# Fitting a nanobody to the small subunit of acetolactate synthase

This site on the small subunit of a Vibrionaceae acetolactate synthase poses a mixed chemical problem. Its strands display greasy side chains beside charged glutamates, along with exposed backbone. A binder has to cover the hydrocarbon while giving polar groups partners to replace the water they lose.

Target sequence: MQRYILEIEANDRPVLLERVLRVIRHRGFIIKQVLATQNQASKVAAIEIIVESDRPISLLTNQIEKLWDITAVNVSTLHRA

Starting nanobody: QWQLVESGGGLVQAGGSLRLSCTASGFTISTSSVGWYRQTAGNEREWVAFISRRGGIAYADSVKGRFTISRDNAKNTVYLQMNSLKPEDTAVYYCAAYDHRSGDVYEYWGQGTPVTVSS

Predicted structure:
Amino acid sequence: MQRYILEIEANDRPVLLERVLRVIRHRGFIIKQVLATQNQASKVAAIEIIVESDRPISLLTNQIEKLWDITAVNVSTLHRA
Amino acid sequence: QWQLVESGGGLVQAGGSLRLSCTASGFTISTSSVGWYRQTAGNEREWVAFISRRGGIAYADSVKGRFTISRDNAKNTVYLQMNSLKPEDTAVYYCAAYDHRSGDVYEYWGQGTPVTVSS
């Protein structure tokens, strides 16, 4: 099982987090942590999600990038020190 | 090598205040997202507050309006200002840092700093 951090920036819309979480669940990724914030300077919604899976992360990121209000998706491999 | 050290815990009366510090060495806090967590005996660790490397901030509902997270990159430190403390805030407080390095993120944990709020 590999852990990833998804950093998602988007226009601030009420249902965006729900749509992102639905995609994650549909692709069979285990959600470990979800934090949704608004960047205080830009007012852009920022969503940080830790997920876990044996599946390629591109399966998830390709779907998230297609969502209408998403402006950036950054994925990183998470290592526990 | 790397360290993440919490400080500022102690004993305080209900209604009082404490400021916790989470200081990094061996990595840079400015490229890190940082979370505060707390744990009481026999329970799972509970998330309290989070500051992203890009400046986004979030709080658990139980602490909104009472706790403030902030970052001082010059001091390589993240703070948790805890006001209007209640006995139920009694816990060991931990910080965790997520250090971003070119497509990899390293998760570091501090040792914890105990906070006791007496009635």

All structures and outcomes here are computed rather than measured, so they may be mistaken. Numbering is sequential along each chain, and residues belong to the binder unless marked as the target's. Each round modifies the template, the best design so far.

## Round 1: methionine in place of Tyr98

Is this substitution affinity-enhancing, affinity-reducing or affinity-neutral?

Prediction: Affinity-reducing. Tyr98, in the CDR3 loop, rests against target Ile5 and Leu78, whereas the variant cannot be placed confidently. A flexible methionine may cover this greasy patch less well than a broad ring.

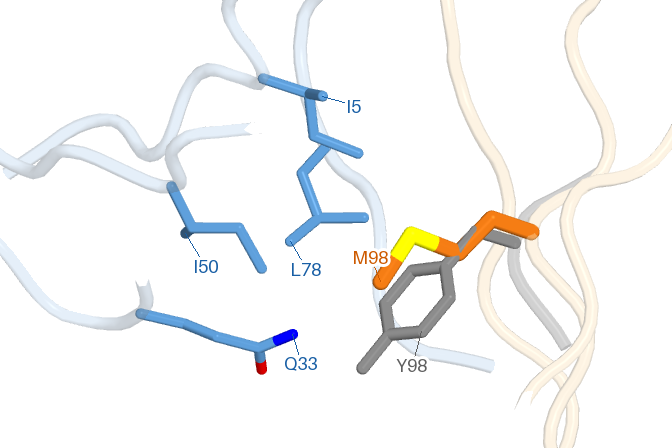
Methionine in place of Tyr98, with the old side chain gray, the new orange, and target Ile5, Gln33, Ile50 and Leu78 blue. Only one of the repeated predictions is pictured each time, with dashes for its possible hydrogen bonds; some don't hold up in repeat predictions, and the text doesn't count them.

## Round 2: threonine in place of Ser33

Does this leave the nanobody binding better or worse than the template?

Prediction: Worse. Ser33 in CDR1 only grazes target Glu48. Threonine keeps the hydroxyl and adds a methyl group, but without a reliable model of the complex, the setback is unexplained.

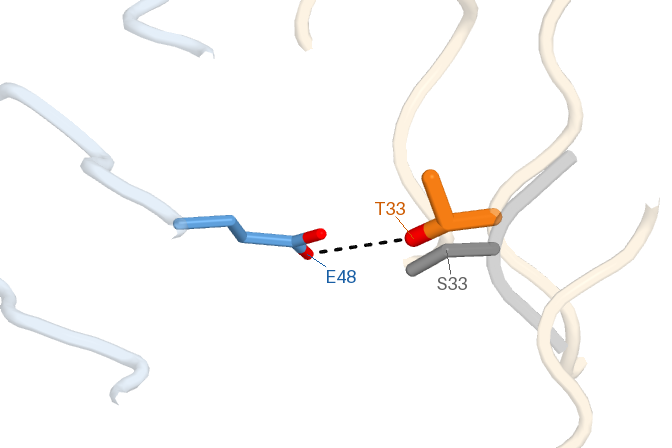
Threonine in place of Ser33, with target Glu48.

## Round 3: valine in place of Ile29, threonine of Ser33, valine of Ala58

Does this variant retain less affinity than the template?

Prediction: Yes, it retains less. Ile29 makes no lasting contact, Ser33 brushes target Glu48, and Ala58 skims target Ala36 and Thr37. The new contacts are uncertain, though Thr33, already unfavorable alone, may contribute to the loss.

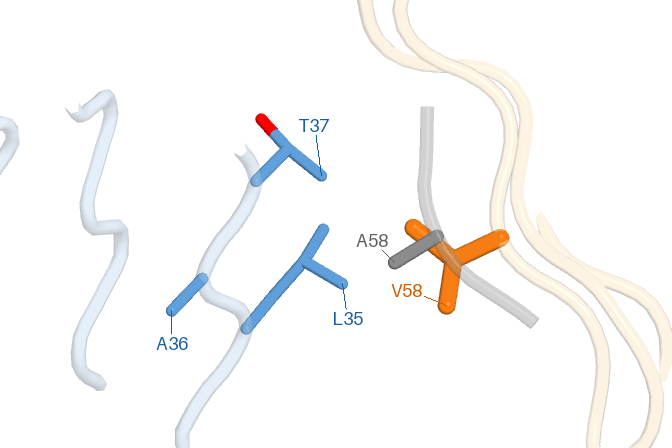
Valine in place of Ala58, with target Leu35, Ala36 and Thr37.

## Round 4: lysine in place of Arg53, leucine of Val105, arginine of Glu107

In your view, do these substitutions make the nanobody stick better?

Prediction: No, binding worsens. Arg53 and Glu107 form salt bridges with target Glu7 and Arg80 respectively, while Val105 nestles against target Ile5, Ser76 and Leu78. No dependable arrangement emerges for the variant. Repulsion between Arg107 and target Arg80 is one possible cause.

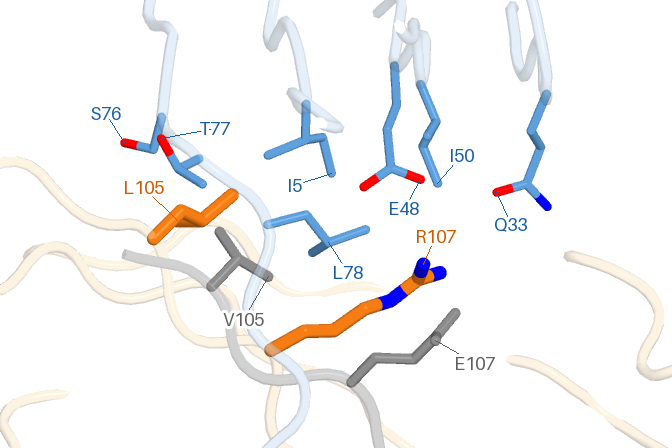
Substitutions to Leu105 and Arg107, with target Ile5, Ser76, Thr77 and Leu78.

## Round 5: serine in place of Thr28, leucine of Ser52, tyrosine of His100

True or false: these substitutions make a weaker binder?

Prediction: False, it becomes stronger. His100 touches only target Glu7, while the longer tyrosine also reaches target Ile5 and Ser76 and hydrogen-bonds to target Glu48. Leu52 lies against that glutamate, which Ser52 scarcely reaches. Ser33 gains a hydrogen bond to it, Phe50 loses contact with it, and position 28 stays uninvolved.

Fuller coverage with polar partners for the carboxylate plausibly explains the gain. All three substitutions enter the template.

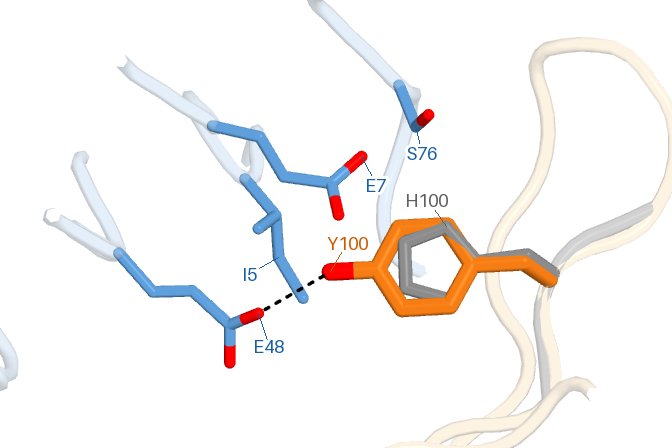
Tyrosine in place of His100, with target Ile5, Glu7, Glu48 and Ser76.

## Round 6: histidine in place of Tyr100

Does this reversal enhance affinity, reduce it or leave it unchanged?

Prediction: It reduces affinity. Tyr100 spans target Ile5, Glu7 and Ser76 and bonds to target Glu48, while the histidine variant has no clear placement. This isolates the tyrosine's value, probably its reach and hydroxyl.

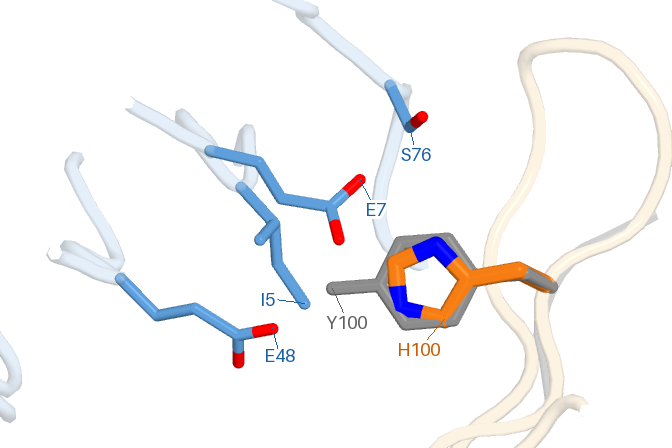
Histidine in place of Tyr100, with target Ile5, Glu7, Glu48 and Ser76.

## Round 7: histidine in place of Leu52

Is binding better or worse than the template's?

Prediction: Worse. Histidine keeps leucine's contact with target Glu48 and adds hydrogen bonds to target Glu7 and Glu48, but Ser33 loses its bond to the latter. The new bonds may not repay that loss and the cost of shedding water.

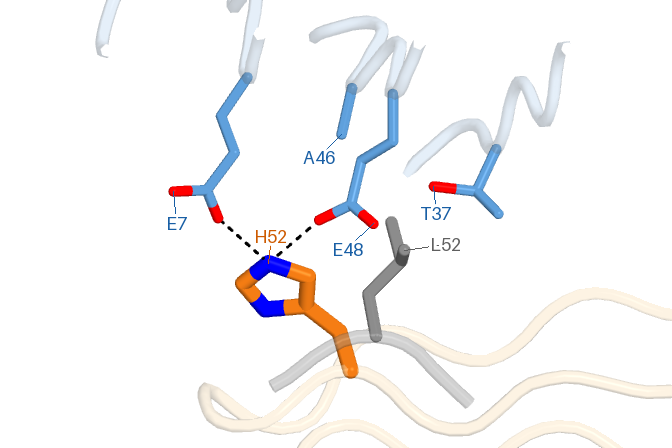
Histidine in place of Leu52, with target Glu7, Thr37, Ala46 and Glu48.

## Round 8: aspartate in place of Tyr100 and Tyr106, leucine of Tyr108

Does this variant hold less affinity than the template?

Prediction: Yes, far less. Besides Tyr100, it gives up rings lying against target His79 and Ala81, and its position is unresolved. Asp100 would put negative charge near target Glu7 and Glu48, likely compounding the lost packing.

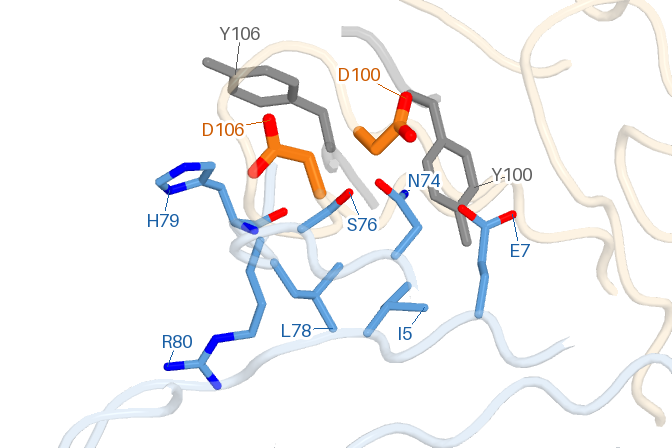
Substitutions to Asp100 and Asp106, overlaid on the template's pose, with target Ile5, Glu7, Ser76 and His79.

## Round 9: arginine in place of Leu52, proline of Tyr98, lysine of Tyr106

Would you expect this combination to stick better?

Prediction: No, binding is far worse. The replaced side chains cover target Glu48, Ile5, Leu78 and His79, and no trustworthy complex emerges without them. Proline may also distort CDR3, but the effects cannot be separated.

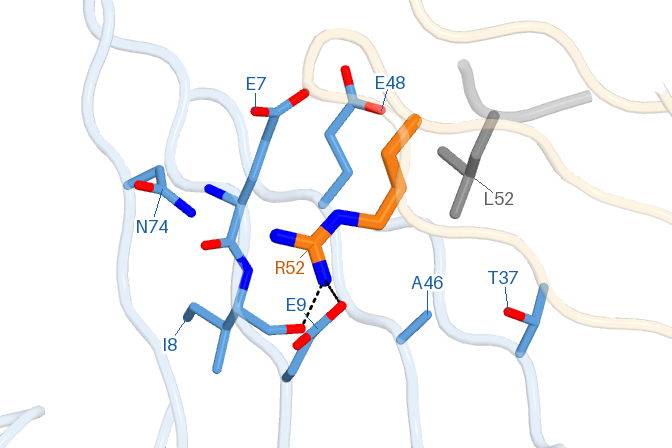
Arginine in place of Leu52, with target Glu7, Glu9, Ala46 and Glu48.

## Round 10: serine in place of Leu52, threonine of Ile57, lysine of Glu107

True or false: this combination weakens binding?

Prediction: True, and greatly. Leu52 covers target Glu48, Ile57 grazes target Thr37, and Glu107 pairs its backbone with target His79 and Ala81. The variant's contacts are unclear. Lost leucine packing and a positive charge near target Arg80 are both plausible causes.

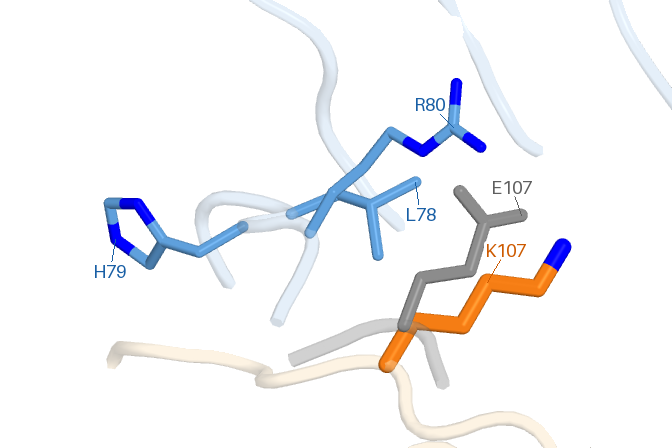
Lysine in place of Glu107, with target Leu78, His79 and Arg80.

## Round 11: threonine in place of Ser33

On the current template, is this substitution affinity-enhancing, affinity-reducing or affinity-neutral?

Prediction: Affinity-enhancing. Threonine keeps serine's hydrogen bond to target Glu48 and adds packing against it. Leu52 gains contact with target Leu35 as Trp47 loses it.

The same substitution loses in round 2, so its value depends on the round 5 changes. Perhaps Leu52 and Tyr100 create surroundings that suit the extra methyl group. Thr33 joins the template.

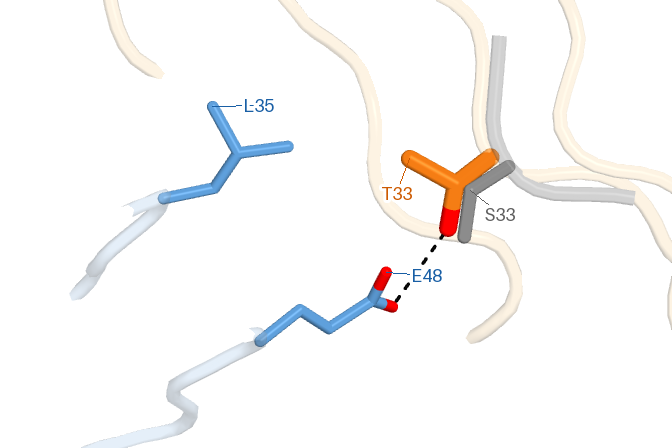
Threonine in place of Ser33, with target Leu35 and Glu48.

## Round 12: threonine in place of Ser28, histidine of Tyr100, glutamate of Asp104

Do these substitutions leave binding better or worse?

Prediction: Worse. His100 still touches target Glu7 but lacks tyrosine's contact with target Ile5 and bond to target Glu48. Glu104 rests on target His79 without aspartate's hydrogen bond, and position 28 remains uninvolved. The result agrees with round 6, although Glu104 may share responsibility.

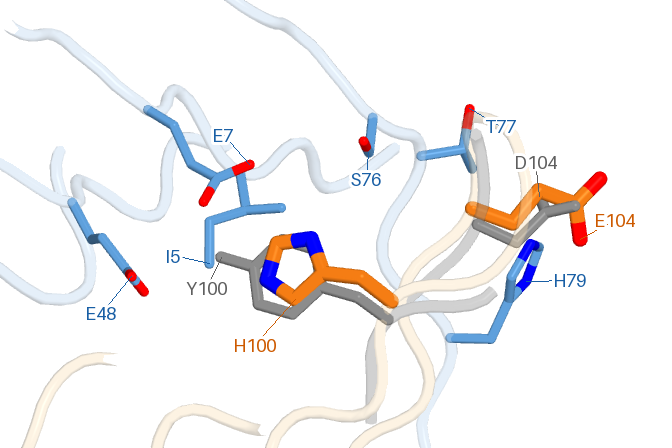
Substitutions to His100 and Glu104, with target Ile5, Glu7, Glu48 and His79.

## Round 13: valine in place of Ala58

Does this variant retain less affinity than the template?

Prediction: No, it holds more. Alanine hardly reaches target Ala36 and Thr37, whereas valine settles against both and against target Leu35. In the framework, Tyr37 and Trp47 gain packing against target Gln33, and Trp47 regains target Leu35.

The branched side chain appears to fill a gap, a benefit not evident in round 3's combination. Val58 is carried forward.

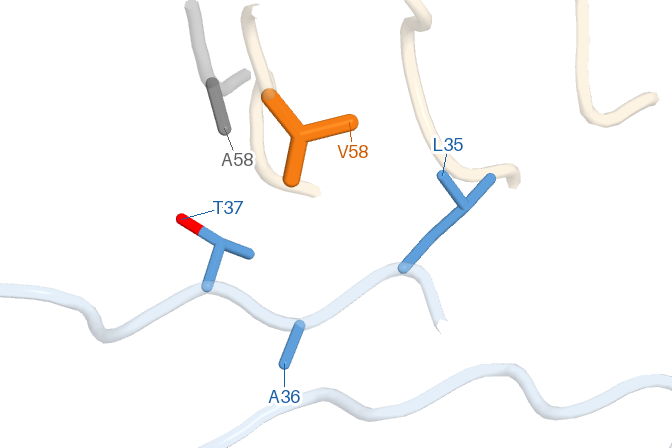
Valine in place of Ala58, with target Leu35, Ala36 and Thr37.

## Round 14: tyrosine in place of Phe50, lysine of Leu52, tryptophan of Gly103

What is your view: does this variant stick better?

Prediction: No, it binds much worse. Phe50 and Leu52 share target Leu35, and Gly103 bonds backbone to backbone with target Thr77. The variant finds no convincing fit. Polar groups may spoil the greasy contact, or tryptophan may disturb the backbone pairing.

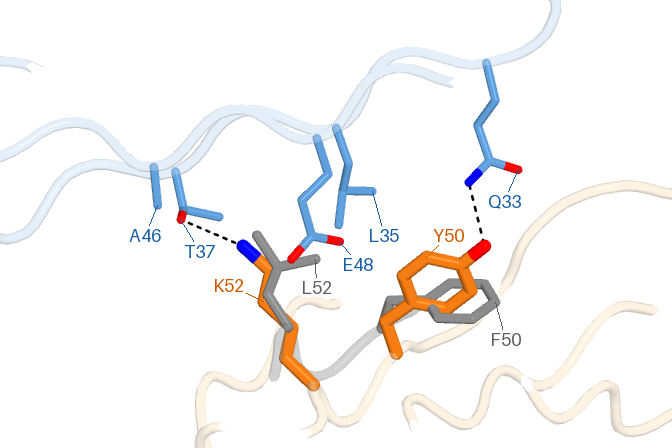
Substitutions to Tyr50 and Lys52, with target Gln33, Leu35, Ala46 and Glu48.

## Round 15: glutamine in place of Arg54

True or false: this substitution makes a weaker binder?

Prediction: False; binding barely shifts. Arginine's salt bridges to target Glu7 and Glu9 give way to glancing contacts, and Val58 loses touch with target Ala36 and Thr37. The contacts do not explain this tolerance, though salt bridges often yield little after the cost of displacing water. The template keeps Arg54.

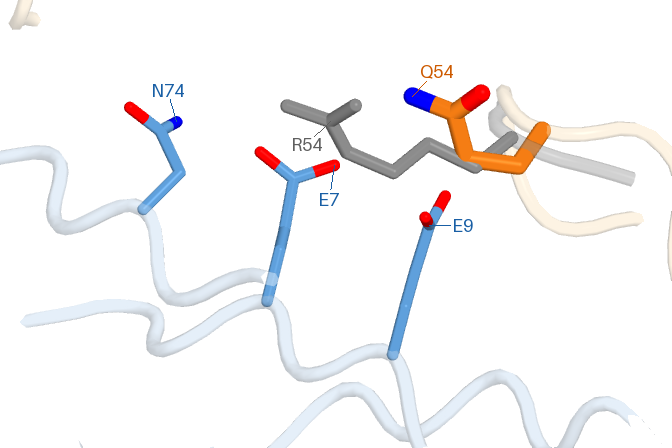
Glutamine in place of Arg54, with target Glu7, Glu9 and Asn74.

## Round 16: histidine in place of Thr33

Would you class this as affinity-enhancing, affinity-reducing or affinity-neutral?

Prediction: Strongly affinity-reducing. Like threonine, histidine touches and hydrogen-bonds to target Glu48. However, Leu52 loses target Leu35, Val58 loses target Ala36, and Arg54 loses its bridge to target Glu9. The larger ring may displace its neighbors, though these losses hardly explain so large a drop.

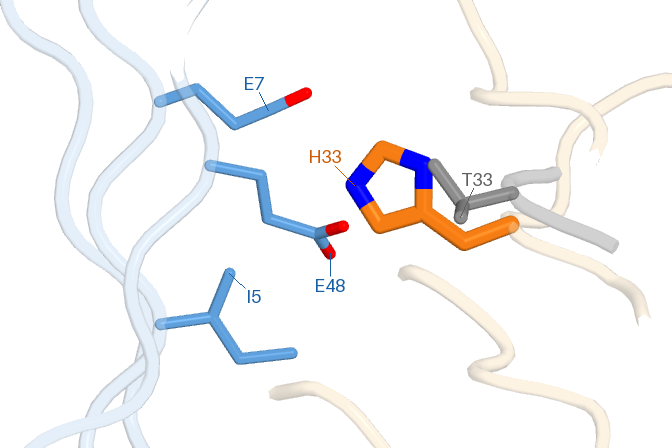
Histidine in place of Thr33, with target Ile5, Glu7 and Glu48.

## Round 17: valine in place of Tyr98, tyrosine of Val105, valine of Glu107

Does this variant bind better or worse than the template?

Prediction: Far worse. Tyr98 and Val105 together cover target Ile5 and Leu78, Glu107 bridges to target Arg80, and positions 105 and 107 pair with the target's backbone. The variant cannot be positioned reliably, but redistributing bulk here may disrupt both packing and pairing.

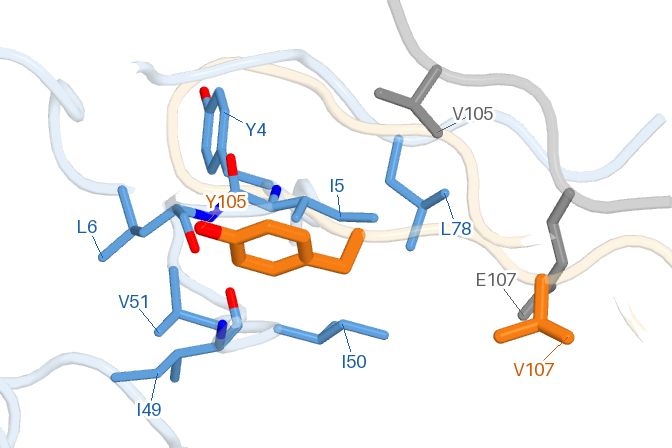
Substitutions to Tyr105 and Val107, overlaid on the template's pose, with target Ile5, Ile50 and Leu78.

## What does this target want from a binder?

The best design, from round 13, carries Ser28, Thr33, Leu52, Val58 and Tyr100. It is predicted to bind far better than the starting nanobody, with a confidently modelled interface.

Final sequence: QWQLVESGGGLVQAGGSLRLSCTASGFSISTSTVGWYRQTAGNEREWVAFILRRGGIVYADSVKGRFTISRDNAKNTVYLQMNSLKPEDTAVYYCAAYDYRSGDVYEYWGQGTPVTVSS

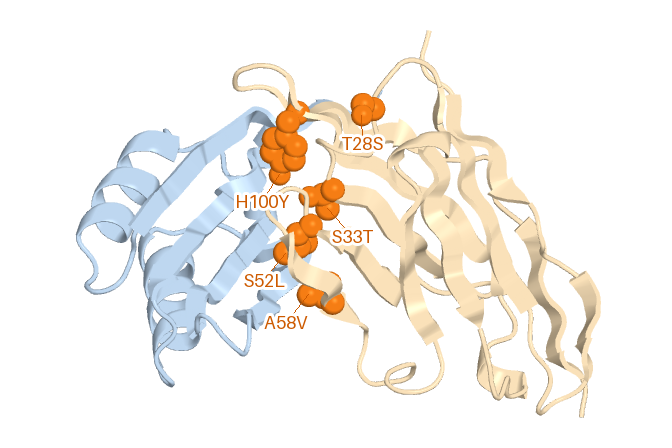
The final complex, with the target pale blue, the binder pale orange and substituted side chains as orange spheres.

The predictions favor a CDR3 whose backbone at Gly103, Val105 and Glu107 pairs with target Thr77, His79 and Ala81. Aromatic Tyr98 and compact Val105 cover target Ile5 and Leu78, while acidic Glu107 meets target Arg80.

Around target Glu48, they favor tyrosine at 100, leucine at 52 and, in that setting, threonine at 33. Valine at 58 joins Trp47 and Phe50 over target Leu35. Arg53 and Arg54 face the target's glutamates, although glutamine serves about equally at 54.

The predictions argue against histidine at 33, 52 or 100 and methionine at 98. Combinations that put positive charge at 52 or 107, or remove CDR3's tyrosines, also fare poorly, though individual blame is less certain. Close packing with well-placed hydroxyls appears to matter more here than simply adding polar bonds.